# Side-chain preferences of a minibinder for a Bacillales response regulatory domain

## The starting interface

The starting design was an 82-residue minibinder that laid two of its three helices against a largely helical surface of its target, a response regulatory domain-containing protein from Bacillales. All structures and effects on binding described here came from computational prediction, and none was measured.

Target sequence: MYKVVIADDRSIVREGLHILLQSCGDYTVAGEAADGNEAIAQSLALAPDLLLTDLKMPGTSIIEGARSLKDTYPAMKIIILTAFDESEDIYRAIKAGVDGYLMKDTSPEVILSTIEDVMKGATCFQPKENSYDEPVLRRALL

Starting design: MSESERRAREALERFERTIAESAPDDPYVDGFARLMFAFLERMIDKAAAAGDERLLRALLEFADRAIRVYQEHRRRAREARQ

Here is the predicted structure of the unmutated complex.
Amino acid sequence: MYKVVIADDRSIVREGLHILLQSCGDYTVAGEAADGNEAIAQSLALAPDLLLTDLKMPGTSIIEGARSLKDTYPAMKIIILTAFDESEDIYRAIKAGVDGYLMKDTSPEVILSTIEDVMKGATCFQPKENSYDEPVLRRALL
Amino acid sequence: MSESERRAREALERFERTIAESAPDDPYVDGFARLMFAFLERMIDKAAAAGDERLLRALLEFADRAIRVYQEHRRRAREARQ
Repeated sequence: MYKVVIADDRSIVREGLHILLQSCGDYTVAGEAADGNEAIAQSLALAPDLLLTDLKMPGTSIIEGARSLKDTYPAMKIIILTAFDESEDIYRAIKAGVDGYLMKDTSPEVILSTIEDVMKGATCFQPKENSYDEPVLRRALL
Repeated sequence: MSESERRAREALERFERTIAESAPDDPYVDGFARLMFAFLERMIDKAAAAGDERLLRALLEFADRAIRVYQEHRRRAREARQ
């Protein structure tokens, strides 16, 4: 049973993540956050196995917070779900130690399989639907 | 009641509450509903594969409720447009 902190500034998105995680039975939501400050504070306090977070939230940058979290808890996994489709955000996330990066409109099956792969030690970056045409992950890892 | 049925009921109640609290023009409701239907479909497939007829019947009822709640939301959204 993996402990998860979910972070997004819109409550309906957090409710959707609850439903998504309930479908597996392998995850429990240990905390919720509505901004970057709460996301970092909850993750430091609760030491979750996974932080599942939006990129664009009020408060502290998740990119900068990820470095601090990884310094404190090297085993913590961090997955970004974003509405924005920018390749440069992927590069910054990789440099910060983020383990996964997905679009919010990704299918529930792909989100769940990505979480599963990341928890097993993979790094998964799929920023948009047509990323199949471009191996963005390979370029970002250079 | 099984653990799977309890989880599904809790998810449905969360769905119903969240939709009821959402504005008719909330742009996130369609994506939220997609997650709920994917959840129910996954649970239904598992129950059918396991031959769990009691759970399958409950999940089909939950799916009907989720559909009706979503259809009512879409009706409200259409009416809010003048």

The binder's second helix supplied most of the interface. Its Tyr28, Val29, Phe32, Leu35, Met36 and Phe39 covered a mostly nonpolar strip running from target Ile12 through Gly16 and Ile19 to Ser23, while its Ala38 rested against target Pro108. From the first helix, binder Arg14 formed a salt bridge with target Glu15, Thr18 met target Ile12 and Glu15, and Arg7 hydrogen-bonded to the backbone of target Gln22.

## The nonpolar strip and its borders

The first variant changed binder tyrosine 28 to phenylalanine and phenylalanine 39 to asparagine, and predicted binding was reduced. Phe28 kept target Arg10 and Ile12 but lost Val13. The binder shifted, and Asn39 gave up target Ile19 and Gln22, instead touching Leu20 and Pro108 and hydrogen-bonding to Ser23. The new contacts may have been poor compensation for an aromatic ring.

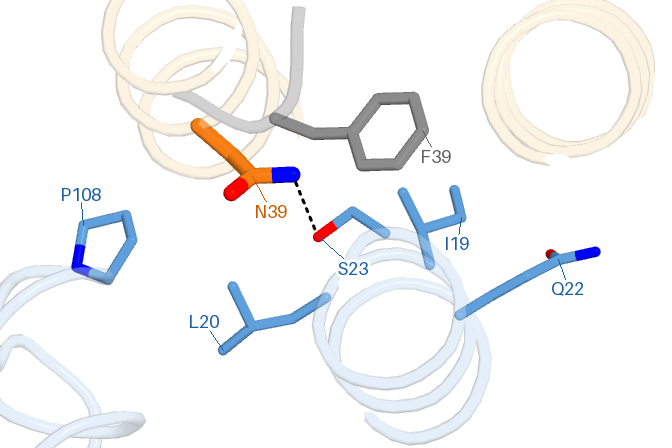
Binder phenylalanine 39 to asparagine near target Ile19, Leu20, Gln22, Ser23 and Pro108, with the old side chain gray, the new one orange and target residues blue. These views use one predicted model apiece and draw its polar contacts as dashes; only those that persist from model to model count as bonds in the text.

Swapping serine 22 to valine and arginine 42 to asparagine also gave a variant inferior by the score. Val22, in a binder loop, settled against target Ile12, which serine had only grazed. The shorter Asn42, however, lost arginine's light contact with target Ser23 and Leu112, perhaps outweighing that gain.

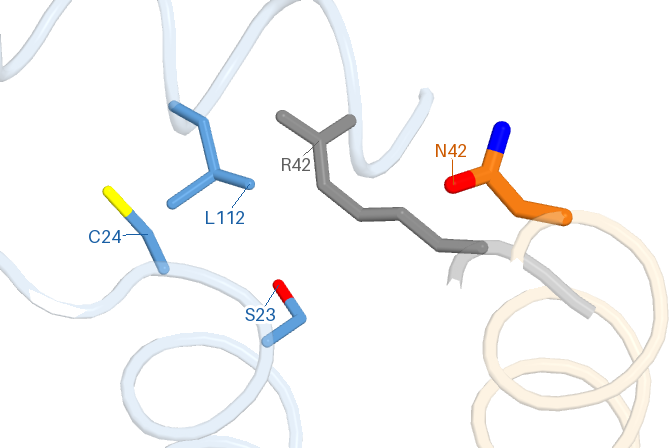
Binder arginine 42 to asparagine, with target Ser23, Cys24 and Leu112.

When arginine 14 to leucine was paired with tyrosine 28 to lysine, predicted binding fell sharply. No reliable complex emerged, so only the old contacts offered clues. Leucine could not reproduce the salt bridge to target Glu15, and lysine would have brought a positive charge near target Arg10.

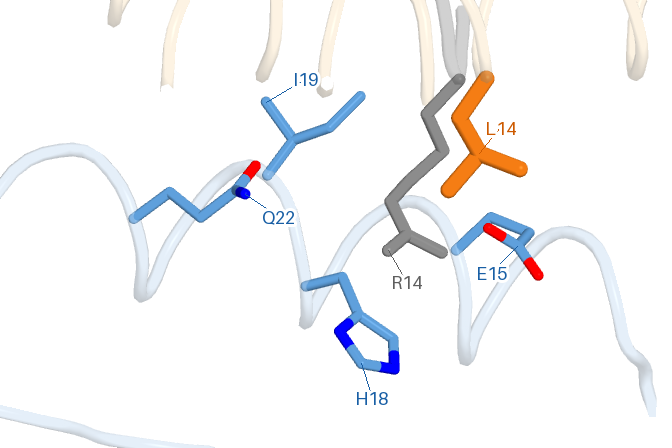
Binder arginine 14 to leucine, with target Glu15, His18, Ile19 and Gln22.

Changing serine 22 to tryptophan and methionine 36 to tryptophan greatly reduced predicted binding. The original residues had lain by target Ile12 and Ile19, respectively. The binder could no longer be placed with confidence, possibly because one or both bulky rings lacked room.

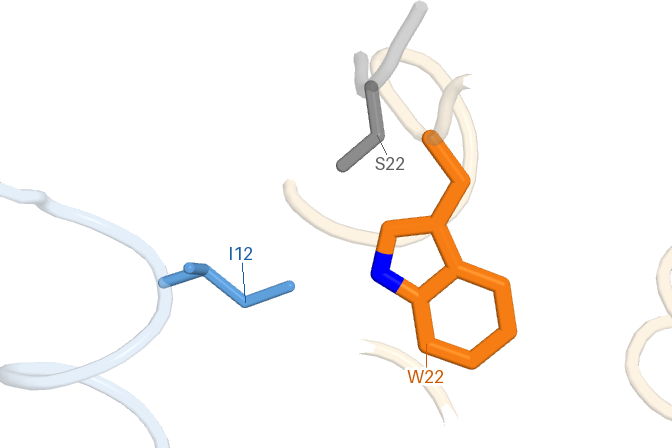
Binder serine 22 to tryptophan, beside target Ile12.

A variant carrying arginine 34 to lysine and lysine 46 to aspartate was inferior by the score. Neither side chain at position 34 engaged the target consistently, and Asp46 lost lysine's faint touch on target Ser23. Such small contact changes did little to explain the result.

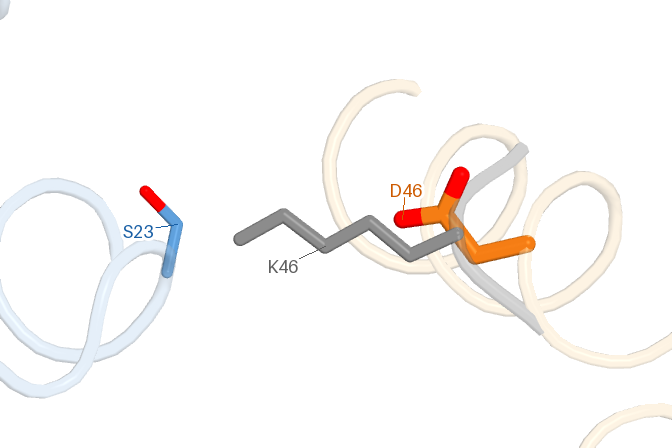
Binder lysine 46 to aspartate, beside target Ser23.

Alanine 11 to leucine, together with phenylalanine 39 to methionine, reduced predicted binding severely and left the binding mode uncertain. Ala11 had brushed target Ile19 and Gln22, both also contacted by Phe39. Leucine may have crowded this corner, or flexible methionine may have been a poor substitute for the flat ring.

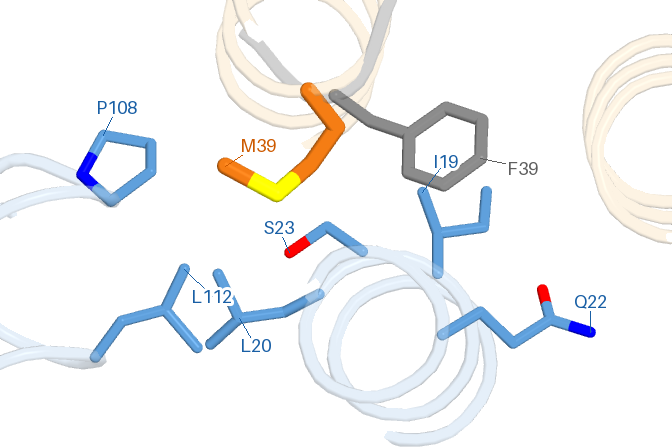
Binder phenylalanine 39 to methionine, with target Ile19, Leu20, Gln22, Ser23, Pro108 and Leu112.

With phenylalanine 32 to glutamine and alanine 50 to arginine, the design was far inferior by the score and had no dependable placement. Ala50 had lain outside the interface, whereas Phe32 had spanned target Ile12, Glu15, Gly16 and Ile19. Glycine leaves an opening on a helix surface that a ring can cover, making the polar glutamine the likelier cause.

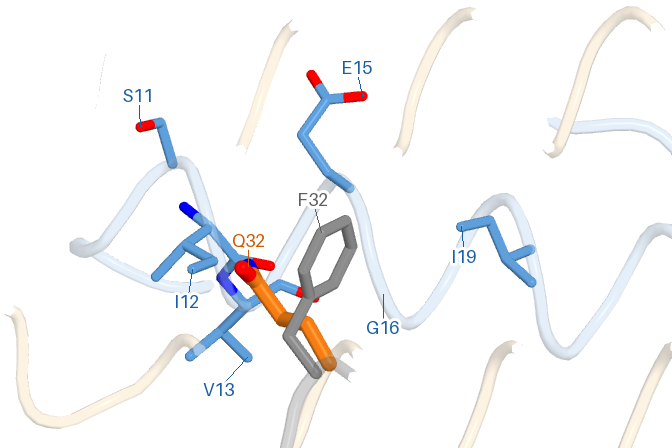
Binder phenylalanine 32 to glutamine, with target Ile12, Glu15, Gly16 and Ile19.

## The flanks near target Pro108, Arg10 and Gln22

Predicted binding was lower after swapping alanine 38 to serine and arginine 42 to glutamine. Gln42 gained a hydrogen bond to target Glu109, but Ser38 only skimmed target Pro108, where alanine had sat closely. Proline's nonpolar ring probably suited a methyl group better than a hydroxyl, although the two swaps were not separated.

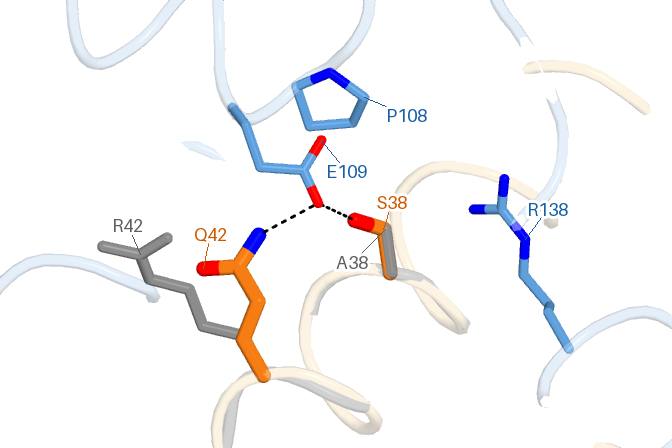
Binder arginine 42 to glutamine and alanine 38 to serine, with target Pro108, Glu109 and Arg138.

Tyrosine 28 to glutamate, tried alone, left predicted binding essentially unchanged and was not retained. Glu28 preserved the contacts with target Ile12 and Val13 and formed a salt bridge with Arg10, while binder Arg42 paired with target Glu109. An aromatic ring thus appeared dispensable at this position.

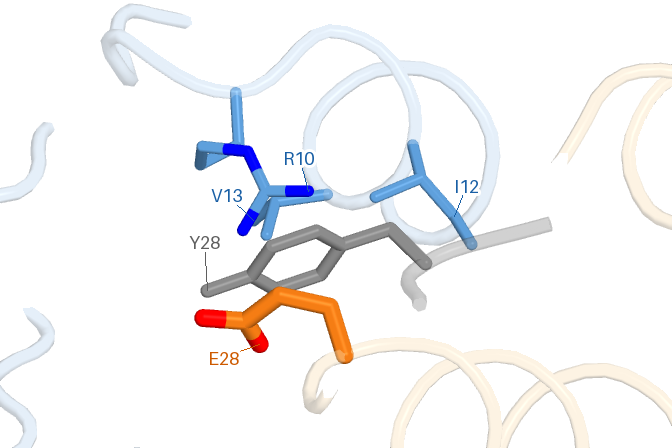
Binder tyrosine 28 to glutamate, with target Arg10, Ile12 and Val13.

The combination of arginine 34 to leucine and phenylalanine 39 to tyrosine greatly reduced predicted binding, yielding no trustworthy complex. Arg34 had made no lasting contact, so suspicion fell on the added hydroxyl, which may have fitted poorly where Phe39 had met target Ile19, Gln22 and Ser23.

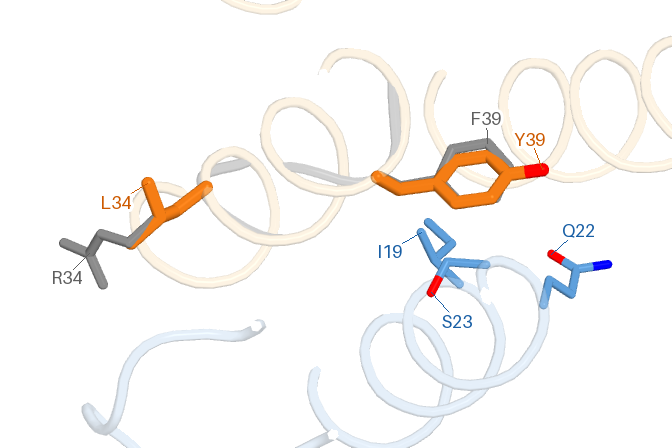
Binder phenylalanine 39 to tyrosine, from the variant also carrying arginine 34 to leucine, with target Ile19, Gln22 and Ser23.

Swapping alanine 11 to glutamate and glutamate 41 to arginine improved predicted binding, and this variant became the best design so far. Glu11 lay against target Ile19 and Gln22, which alanine had scarcely reached. Arg41 made no consistent contact, though the swap removed a negative charge from the helix that passed target Glu109. Binder Arg34 now met target Pro108, and Arg42 pressed against target Ser23 and Leu112. Either swap could have contributed.

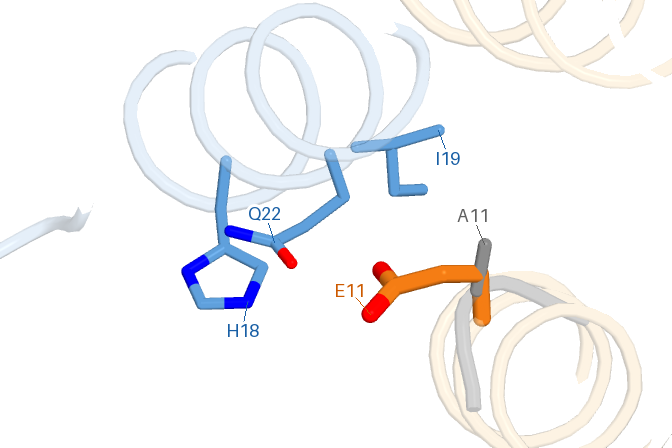
Binder alanine 11 to glutamate, with target His18, Ile19 and Gln22.

On this new background, alanine 38 to isoleucine alone was far inferior by the score, and the binder's position became unreliable. Alanine had fitted directly against target Pro108, so the larger, branched side chain probably held the two surfaces apart.

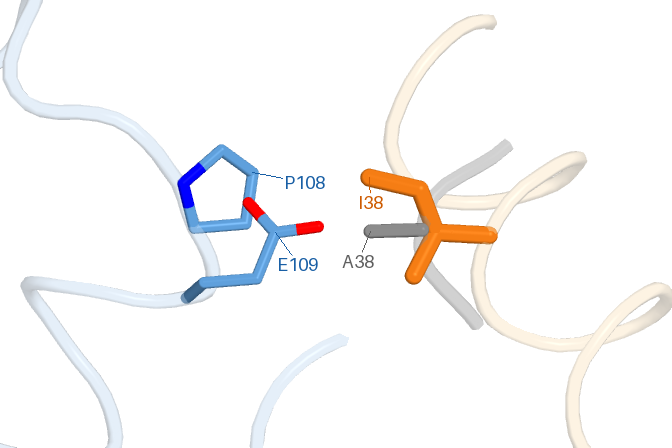
Binder alanine 38 to isoleucine, with target Pro108 and Glu109.

Tyrosine 28 to glutamate was then combined with arginine 42 to glutamate, and predicted binding dropped steeply, with no credible complex. In the best design so far, Arg42 had hydrogen-bonded to target Ser23, including its backbone, and touched Leu112. Since Glu28 had been tolerated earlier, the charge reversal was the likelier cause, removing those bonds and perhaps repelling target Glu109.

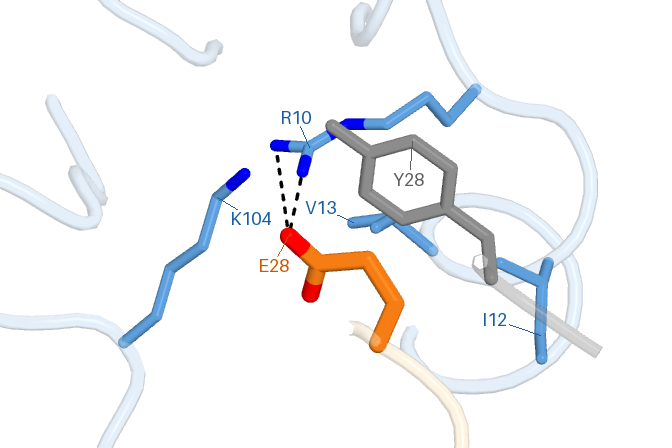
Binder tyrosine 28 to glutamate, with target Arg10, Ile12, Val13 and Lys104.

Pairing tyrosine 28 to glutamate with arginine 74 to lysine gave a variant superior by the score, and both swaps were carried forward. Glu28 touched target Ile12 and Val13, here without a salt bridge to Arg10, while position 74, on the binder's third helix, stayed clear of the target. The contacts did not account for the gain.

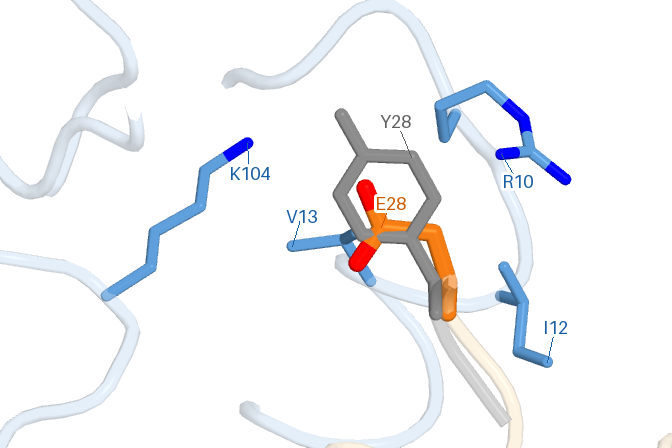
Binder tyrosine 28 to glutamate, shown among target Arg10, Ile12, Val13 and Lys104.

## The surface around target Glu15

Arginine 14 to leucine, now tested alone, reduced predicted binding relative to the best design so far. Leucine still touched target Glu15 but lost the salt bridge and the contacts with His18 and Ile19. Binder Glu11 also lost target Gln22, and Val29 lost target Ile12. A new hydrogen bond from binder Thr18 to target Glu15 apparently could not replace arginine's reach and charge.

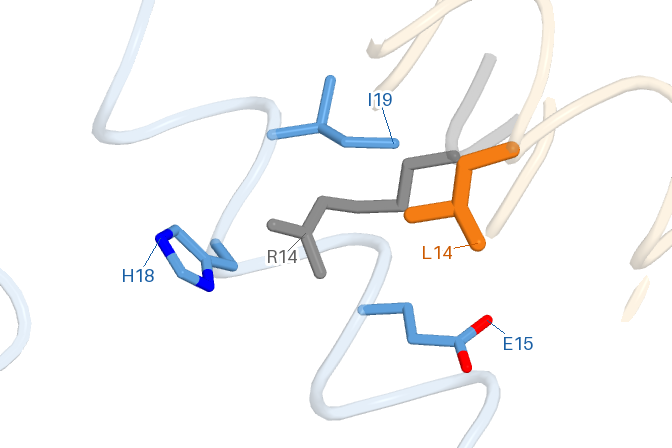
Binder arginine 14 to leucine, with target Glu15, His18 and Ile19.

The single swap of threonine 18 to valine improved predicted binding and was kept. Threonine had by this stage touched only target Ile12, whereas valine met both Ile12 and Glu15. Binder Arg14 gained a hydrogen bond to target His18, and Arg17 a salt bridge to target Glu15. Exchanging a hydroxyl for a methyl preserved the shape while probably suiting the nonpolar isoleucine better.

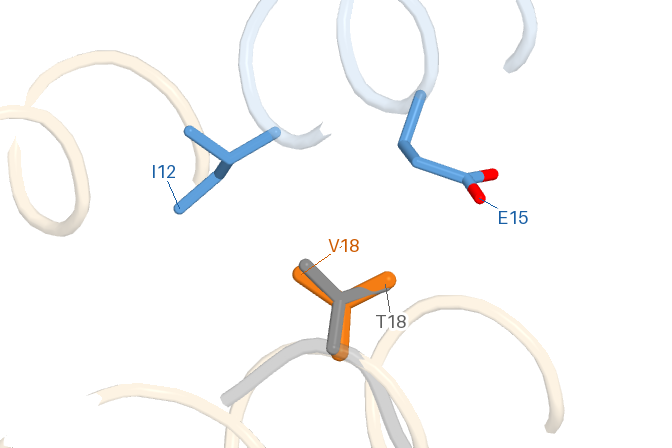
Binder threonine 18 to valine, with target Ile12 and Glu15.

Changing phenylalanine 32 to leucine and phenylalanine 39 to tryptophan made the design far inferior by the score, with no well-defined placement. The original rings had flanked target Ile19. Leucine may have underfilled the space over target Gly16, or tryptophan overfilled that beside target Gln22 and Ser23.

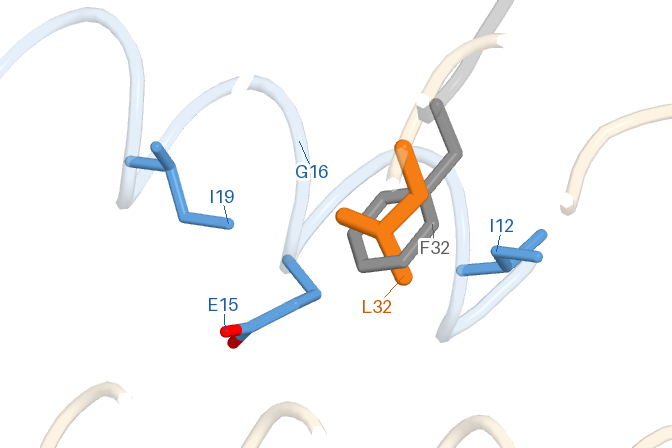
Binder phenylalanine 32 to leucine, with target Ile12, Glu15, Gly16 and Ile19.

## The resulting complex

The best design overall carried five swaps: alanine 11 to glutamate, threonine 18 to valine, tyrosine 28 to glutamate, glutamate 41 to arginine and arginine 74 to lysine. Its predicted binding was greatly improved over the start, and its interface was modelled confidently.

Final design: MSESERRAREELERFERVIAESAPDDPEVDGFARLMFAFLRRMIDKAAAAGDERLLRALLEFADRAIRVYQEHKRRAREARQ

Salt bridges now surrounded the nonpolar centre. They joined binder Asp26 and Glu28 to target Arg10, binder Arg14 and Arg17 to target Glu15, and binder Arg41 to target Glu109.

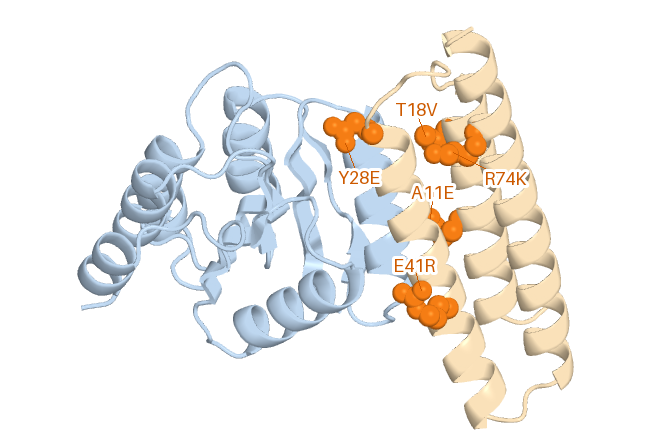
The final complex, with the target pale blue, the binder pale orange and side chains that differ from the start as orange spheres.

## What the target wanted from a binder

The predictions favored a closely fitted nonpolar centre, with binder Phe32 over target Gly16 and Phe39 beside target Ile19, supported by Leu35 and Met36. Every variant that replaced either phenylalanine was inferior, although each carried a second swap. The single swaps supported a small residue, alanine, at binder position 38 against target Pro108, and nonpolar valine at 18 against target Ile12.

At the rim, the predictions favored long, charged binder side chains: Arg14 facing target Glu15, Arg42 reaching target Ser23 and Leu112, and Glu11 and Arg41 as a pair. Glutamate at 28 was acceptable near target Arg10, without a clear benefit of its own. The changes to avoid were added bulk at 38 and loss of the arginine at 14, and, on the less direct evidence of paired swaps, a shorter or acidic residue at 42 and tryptophans at 22 and 36.